# A minibinder against the Mailhella acetolactate synthase small subunit

The starting design was an 86-residue minibinder that laid its second and third helices against a mostly helical patch on the acetolactate synthase small subunit from Mailhella. All structures and binding changes described here were computed, and none was measured.

Target sequence: MKYVLSIVVDNHANVMARVSSLFARRRFNMSSVTAARTSDPNISIITIVTEGDAHILDQVIKQTLKLQEVKSVSVLPPNESLLSETLMLRLGFEDSTLSSLKDIVEVYRAKIIDLTSSSMVVQLTGKPSKIDGFLEVMSKYHITEMCRSGVIGMARGAQSDWWKRSEQA

Starting binder sequence: SESLAELIERQIQRAKRRLAHNKYGKLFVGFLEAEKQLAQEGRFTPQEFLEIVEQMLEYAKAKGDKQGIQVLEEIIADIKAYIAAQ

The predicted pose of the binder on its target:
Amino acid sequence: MKYVLSIVVDNHANVMARVSSLFARRRFNMSSVTAARTSDPNISIITIVTEGDAHILDQVIKQTLKLQEVKSVSVLPPNESLLSETLMLRLGFEDSTLSSLKDIVEVYRAKIIDLTSSSMVVQLTGKPSKIDGFLEVMSKYHITEMCRSGVIGMARGAQSDWWKRSEQA
Amino acid sequence: SESLAELIERQIQRAKRRLAHNKYGKLFVGFLEAEKQLAQEGRFTPQEFLEIVEQMLEYAKAKGDKQGIQVLEEIIADIKAYIAAQ
């Protein structure tokens, strides 16, 4: 089962190396990782998508919380969370397929961000499931390049201080 | 009871039958077929299906496709009934 973790950290130079090393030493899955500073320059959020059962998830949370720089670890359940990811997809086309590609782009509300006589780059931002659906539809076309940003997310509902939730399991 | 993939298959057959000569019919069938594939793989929820069909409806409205609008609205009604029965 896939879990999305939101990890609030002190923004120290080696924090990503420490998190990565922990996951490697413990053989925890890390299928996606993103990191960026918050509006507080001393605080960053690391978002990790990991796979496992409930026991593995519990170990991931406990071990990550032991790192000196880690202030909190929260699980973001899909039904209670806002998840987002950006895809950029390069597609080769001919005159005969261009209209179909434009229609798909329009239905998904994706954005053509580069266009030549024989190729386009489309950008789509949305839930991971929307990204997957778009890729399934586009799999019948000539995909030449793909980039995914990785997942970001936050809890749905009323706002709270995101750095104060260190005991969330 | 009916699975999400079985629900989608019924909508594929509806679209093939009702939109056989519609300018956008093949496009709509193609989306439904992709969504069935995701549902068979356990990677798609009834609510996610509803969301993409609603976007297909807005596309049909933007194109003035009255026949497509009617069929897509019927599909949406079936999806909402399916969700309510879960």

From binder helix 2, Phe31 rested on a hydrophobic surface formed by target Ile104, Val107, Tyr108 and Val137, while binder Ala34, Gln37 and Leu38 gathered around target Glu136. From helix 3, Ile52 met target Tyr108, and Tyr59 lay across target Asp103, Glu106 and Val107. Binder Arg43, Glu51 and Lys63 formed salt bridges with target Asp132, Lys127 and Glu106, respectively.

Each variant was made from the current lead, meaning the best design up to that point.

## Helix 3 and the target's loop residues

Once E58Y was in the sequence, predicted affinity was essentially unchanged. Binder Glu58 had only grazed target Arg109, whereas the tyrosine packed against it, but binder Ile52 lost its contact with target Tyr108. The two effects may have cancelled, and the mutation was not kept.

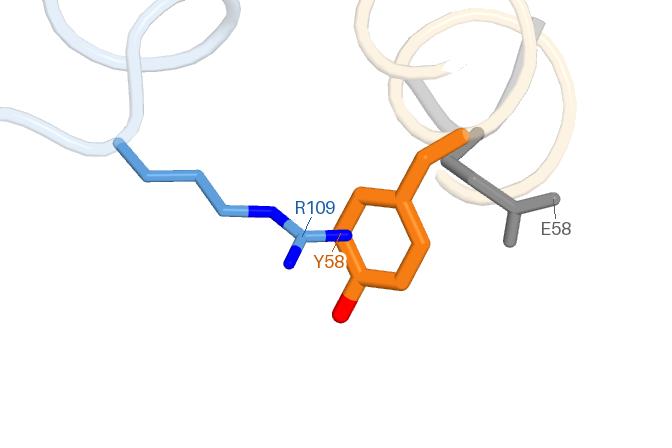
E58Y beside target Arg109, with the old side chain in gray, the new one in orange and the target in blue. Here and below, any dashes link polar atoms that lie close in one sampled model; some don't hold up in repeat predictions, and the text doesn't count them.

As I read the prediction, E51D with I52V was a loss for binding. Binder Glu51 had paired with target Lys127, and Ile52 had leaned on target Tyr108. Both side chains became shorter, perhaps too short to reach, but the variant could not be placed reliably enough to tell. The pair was dropped.

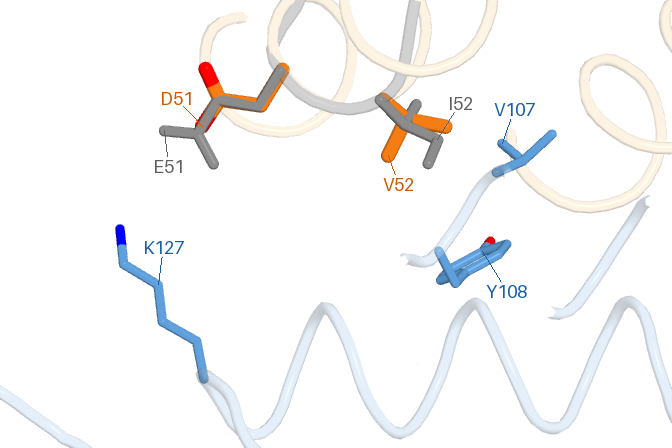
E51D and I52V with target Val107, Tyr108 and Lys127.

## Helix 2 and its neighbors

Engineered into the current lead, A34L loosened predicted binding to the target. Binder Ala34 had tucked its methyl group against target Glu136 and Val137. No trustworthy arrangement emerged for the leucine variant, so crowding is only an inference from how closely alanine must approach to make contact. Alanine stayed.

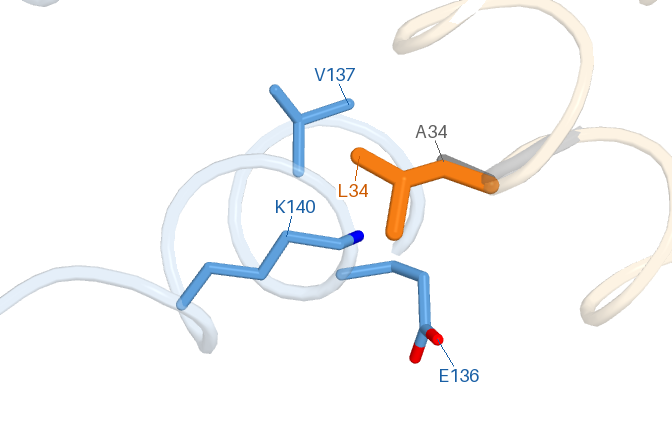
A34L laid onto the earlier design's pose, near target Glu136, Val137 and Lys140.

With F31W and I52F in place, computed binding fell. Binder Phe31 and Ile52 had both touched target Tyr108, so enlarging them together may have overfilled the space around that ring. The new contacts were uncertain and neither mutation could be blamed alone. Both were discarded.

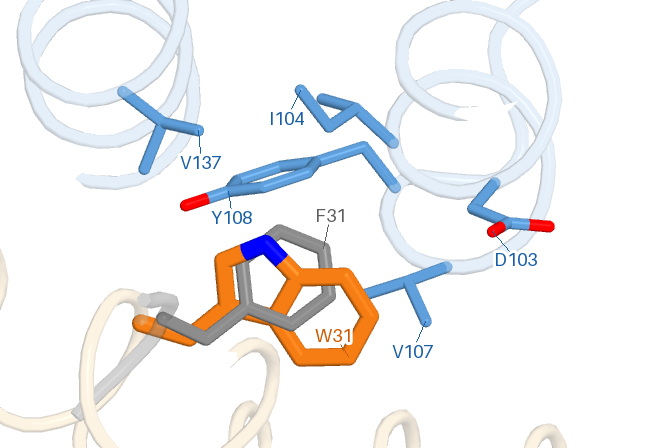
F31W among target Asp103, Ile104, Val107, Tyr108 and Val137.

Once L38P was introduced, modelled affinity was lower. Binder Leu38 had rested against target Glu136, and the variant's position on the target was unresolved. Proline lacks the backbone amide hydrogen that helical hydrogen bonding needs, so it plausibly disturbed helix 2 as well as removing leucine's packing surface. Leucine was retained.

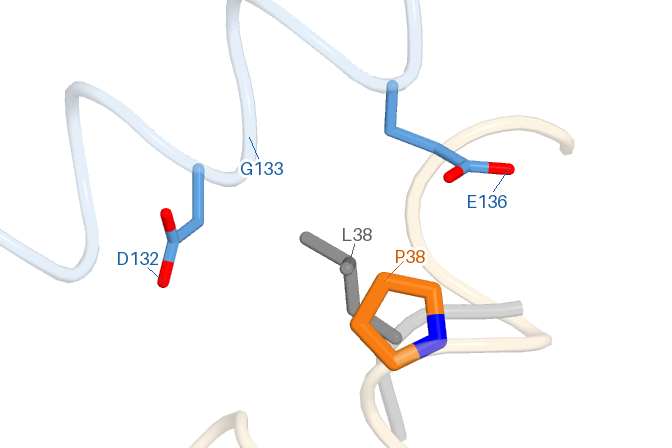
L38P laid onto the earlier design's pose, near target Asp132, Gly133 and Glu136.

The way I saw it, A34Y was a predicted loss for binding. It put an aromatic ring where binder Ala34 had met target Glu136 and Val137, and no dependable complex resulted. As with leucine, the likeliest reading was a shortage of room, and the mutation was set aside.

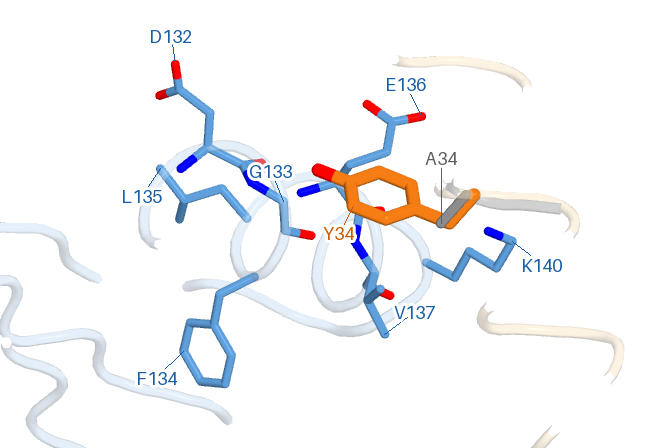
A34Y laid onto the earlier design's pose, with target residues including Gly133, Glu136 and Val137.

## The binder loop and the face of helix 3

Built into the current lead together, R43Y and Q55W weakened computed binding. Tyrosine removed the charge that binder Arg43, in the loop, had offered target Asp132. Tryptophan added bulk where binder Gln55 had brushed target Val107, Tyr108 and Lys130. Either could have hurt, but the variant's placement was too uncertain to say. The starting design remained the current lead.

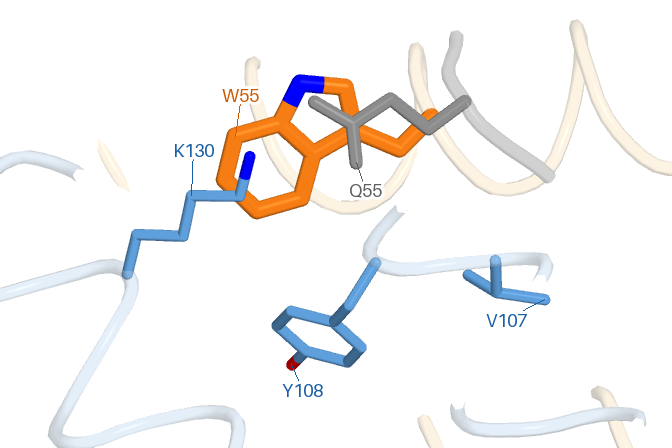
Q55W near target Val107, Tyr108 and Lys130.

With Y59F in place, predicted binding rose, and this variant became the current lead. The binder's ring still covered target Asp103, Glu106 and Val107, although its hydrogen bond to Asp103 was gone and binder Ala34 slipped away from target Val137. Those contacts do not explain the gain. Possibly the hydroxyl had cost more to remove from water than its hydrogen bond repaid.

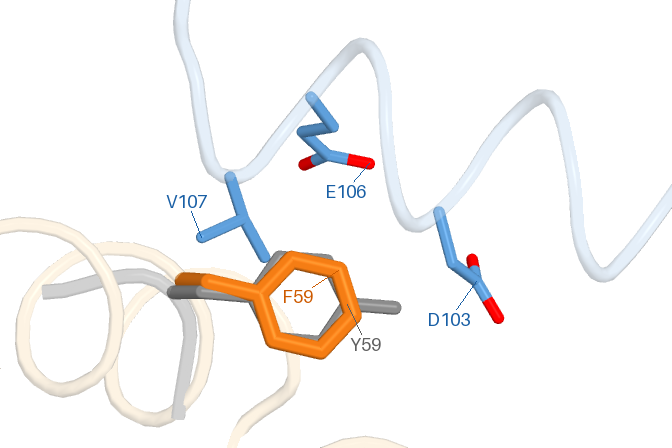
Y59F against target Asp103, Glu106 and Val107.

Once Q55L was added, computed affinity was higher, and the mutation was carried forward. In the current lead, binder Gln55 had hydrogen-bonded to target Lys130; leucine only skimmed that residue, Val107 and Tyr108. Elsewhere, binder Ala34 regained target Val137, binder Glu48 settled against target Ser129, and binder Leu38 shifted from target Asp132 to Glu136. A moderately sized nonpolar side chain may have helped the helices seat better.

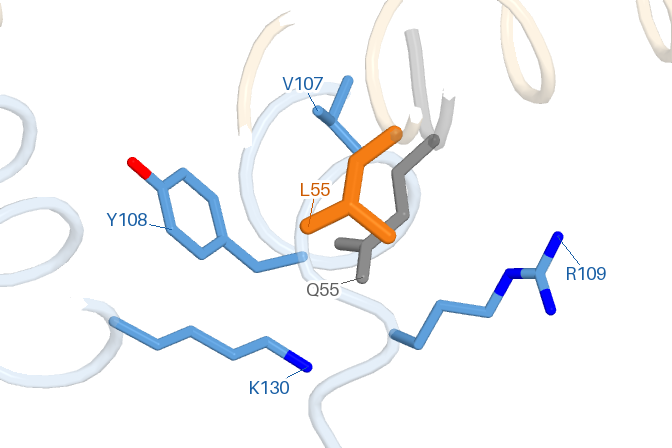
Q55L with target Val107, Tyr108, Arg109 and Lys130.

## The hydrophobic patch and its rim

By my reading, F31I with E58D was a large predicted gain for binding. Binder Ile31 held target Val107 and Tyr108 but gave up Ile104 and Val137, while binder Asp58 formed a salt bridge with target Arg109, which glutamate had hardly touched.

The surroundings adjusted too. Binder Leu27 reached target Ile104, binder Phe44 met target Ser129, binder Leu38 returned from target Glu136 to Asp132, and binder Ile52 left target Tyr108. A closer fit, the new charge pair or both could have been responsible, and the two mutations entered the current lead together.

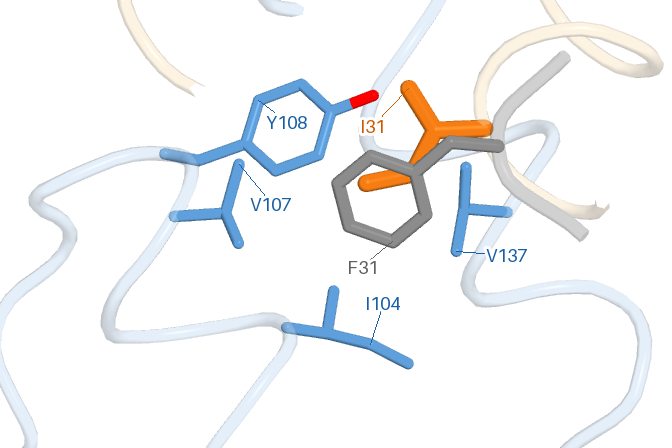
F31I beside target Ile104, Val107, Tyr108 and Val137.

Engineered into the current lead, A62N preserved modelled binding. At this helix 3 position, alanine and asparagine alike made only glancing contact with target Glu106. The added amide apparently found no useful partner, and it was not adopted.

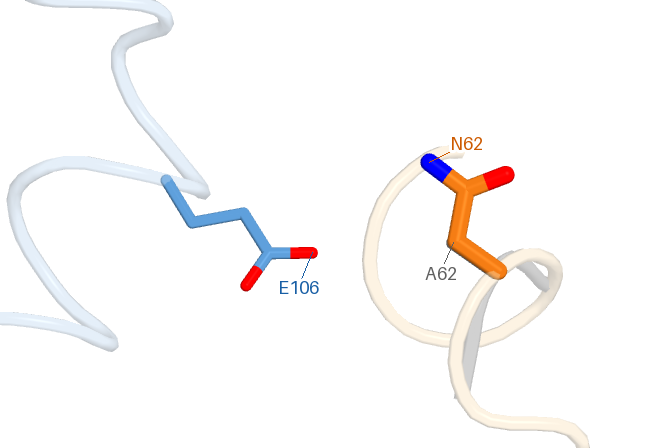
A62N near target Glu106.

## Around target Ser129 and Asp132

With K26D and F44L in place, predicted binding rose, and both joined the current lead. Binder position 26, on helix 2, had no lasting target contact before or after, and Leu44 in the loop touched target Ser129 more lightly than phenylalanine had. However, binder Arg43 now packed against target Asp132, and binder Leu55 against target Val107. The benefit may have come indirectly, through seating or overall charge, and could not be assigned to either mutation.

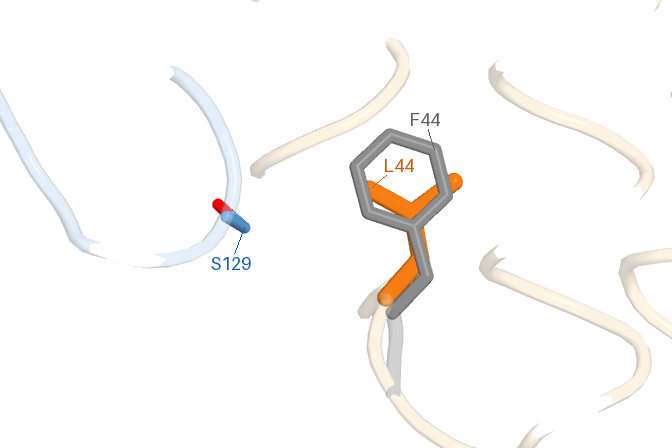
F44L beside target Ser129.

Once R43K was in the sequence, expected affinity was about the same. Binder Arg43 had both packed against target Asp132 and formed a salt bridge with it, whereas lysine merely brushed Asp132 and Ser129. That bridge seemed to contribute little, or a nearby positive charge was enough. Arginine stayed.

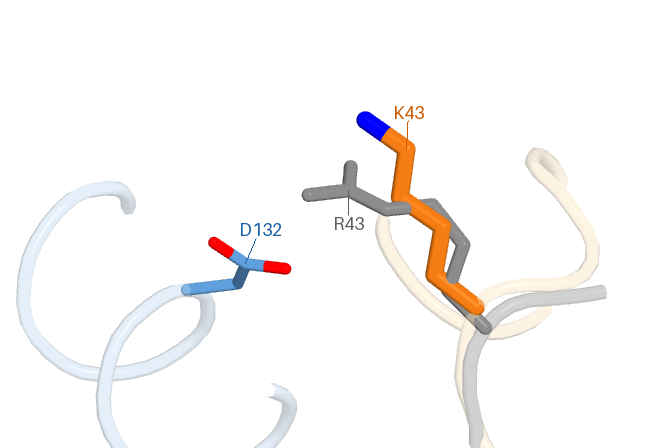
R43K beside target Asp132.

## Opposite target Glu136 and Tyr108

To my eye, Q37R was a non-event for predicted binding. Arginine kept the packing that binder Gln37 had made with target Glu136 and added a salt bridge. Surface charge pairs often gain little because water already satisfies both partners, which may have applied here. The current lead did not change.

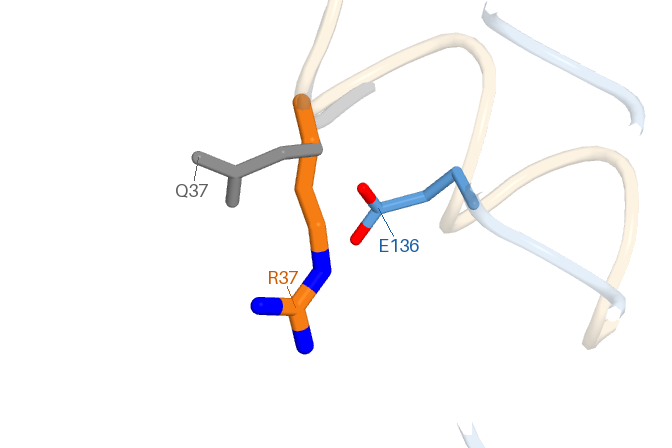
Q37R beside target Glu136.

Placed in the current lead, A34R sharply loosened computed binding and was rejected. Arginine contacted target Glu136 and Val137, where alanine had by now touched only Glu136. Binder Gln37 traded its packing on Glu136 for a hydrogen bond, binder Glu48 gained packing on target Ser129, and binder Leu55 lost target Val107. Given the leucine and tyrosine results, bulk here probably disturbed the helices' fit, even with a complementary charge.

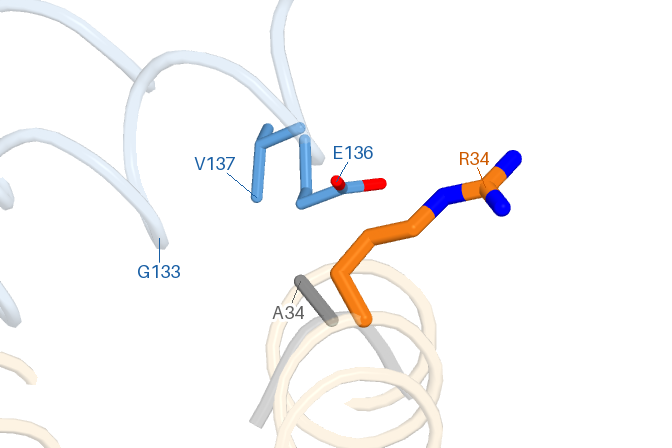
A34R with target Gly133, Glu136 and Val137.

With I52V alone in place, predicted binding stayed level, so isoleucine remained. Binder Ile52 had been resting on target Lys130, while valine only grazed target Tyr108. This tolerance suggested that E51D had caused the earlier paired loss, although the surrounding design had changed since then.

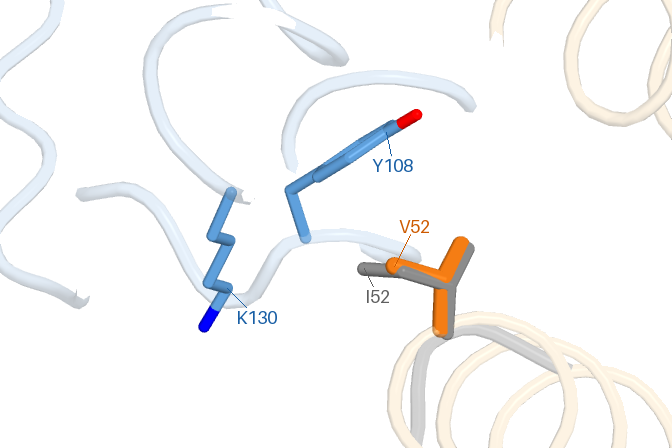
I52V near target Tyr108 and Lys130.

## The whole interface

The best design carried K26D, F31I, F44L, Q55L, E58D and Y59F. It was predicted to bind far better than the start, and its interface was modelled with confidence.

Final binder sequence: SESLAELIERQIQRAKRRLAHNKYGDLFVGILEAEKQLAQEGRLTPQEFLEIVELMLDFAKAKGDKQGIQVLEEIIADIKAYIAAQ

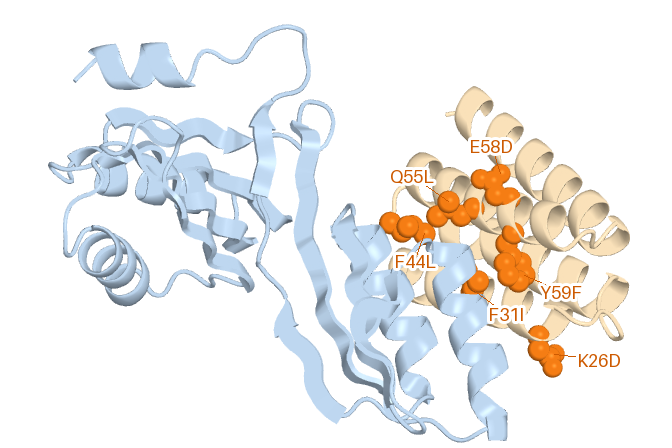
The final complex, with the target in pale blue, the binder in pale orange and side chains that differ from the start as orange spheres.

The predictions favored a nonpolar cluster around target Val107, supplied by binder Ile31, Leu55 and Phe59, with binder Leu27 covering target Ile104. The clearest evidence came from single mutations: leucine outranked glutamine at 55, and phenylalanine outranked tyrosine at 59. Along target Asp132 to Glu136, the preferred binder residues were a small alanine at 34 and a helix-compatible leucine at 38.

Around that cluster, the favored design matched charges, setting binder Glu51 and Asp58 against target Lys127 and Arg109, and binder Arg43 and Lys63 against target Asp132 and Glu106. Binder Glu48 added a hydrogen bond to target Ser129. Not every salt bridge mattered, since adding one at 37 or losing one at 43 made little predicted difference.

Above all, the predictions argued against bulk at binder position 34, and also against proline at 38. Larger aromatics at 31, 52 and 55, tyrosine at 43 and aspartate at 51 deserve caution, though each was tested only as part of a pair.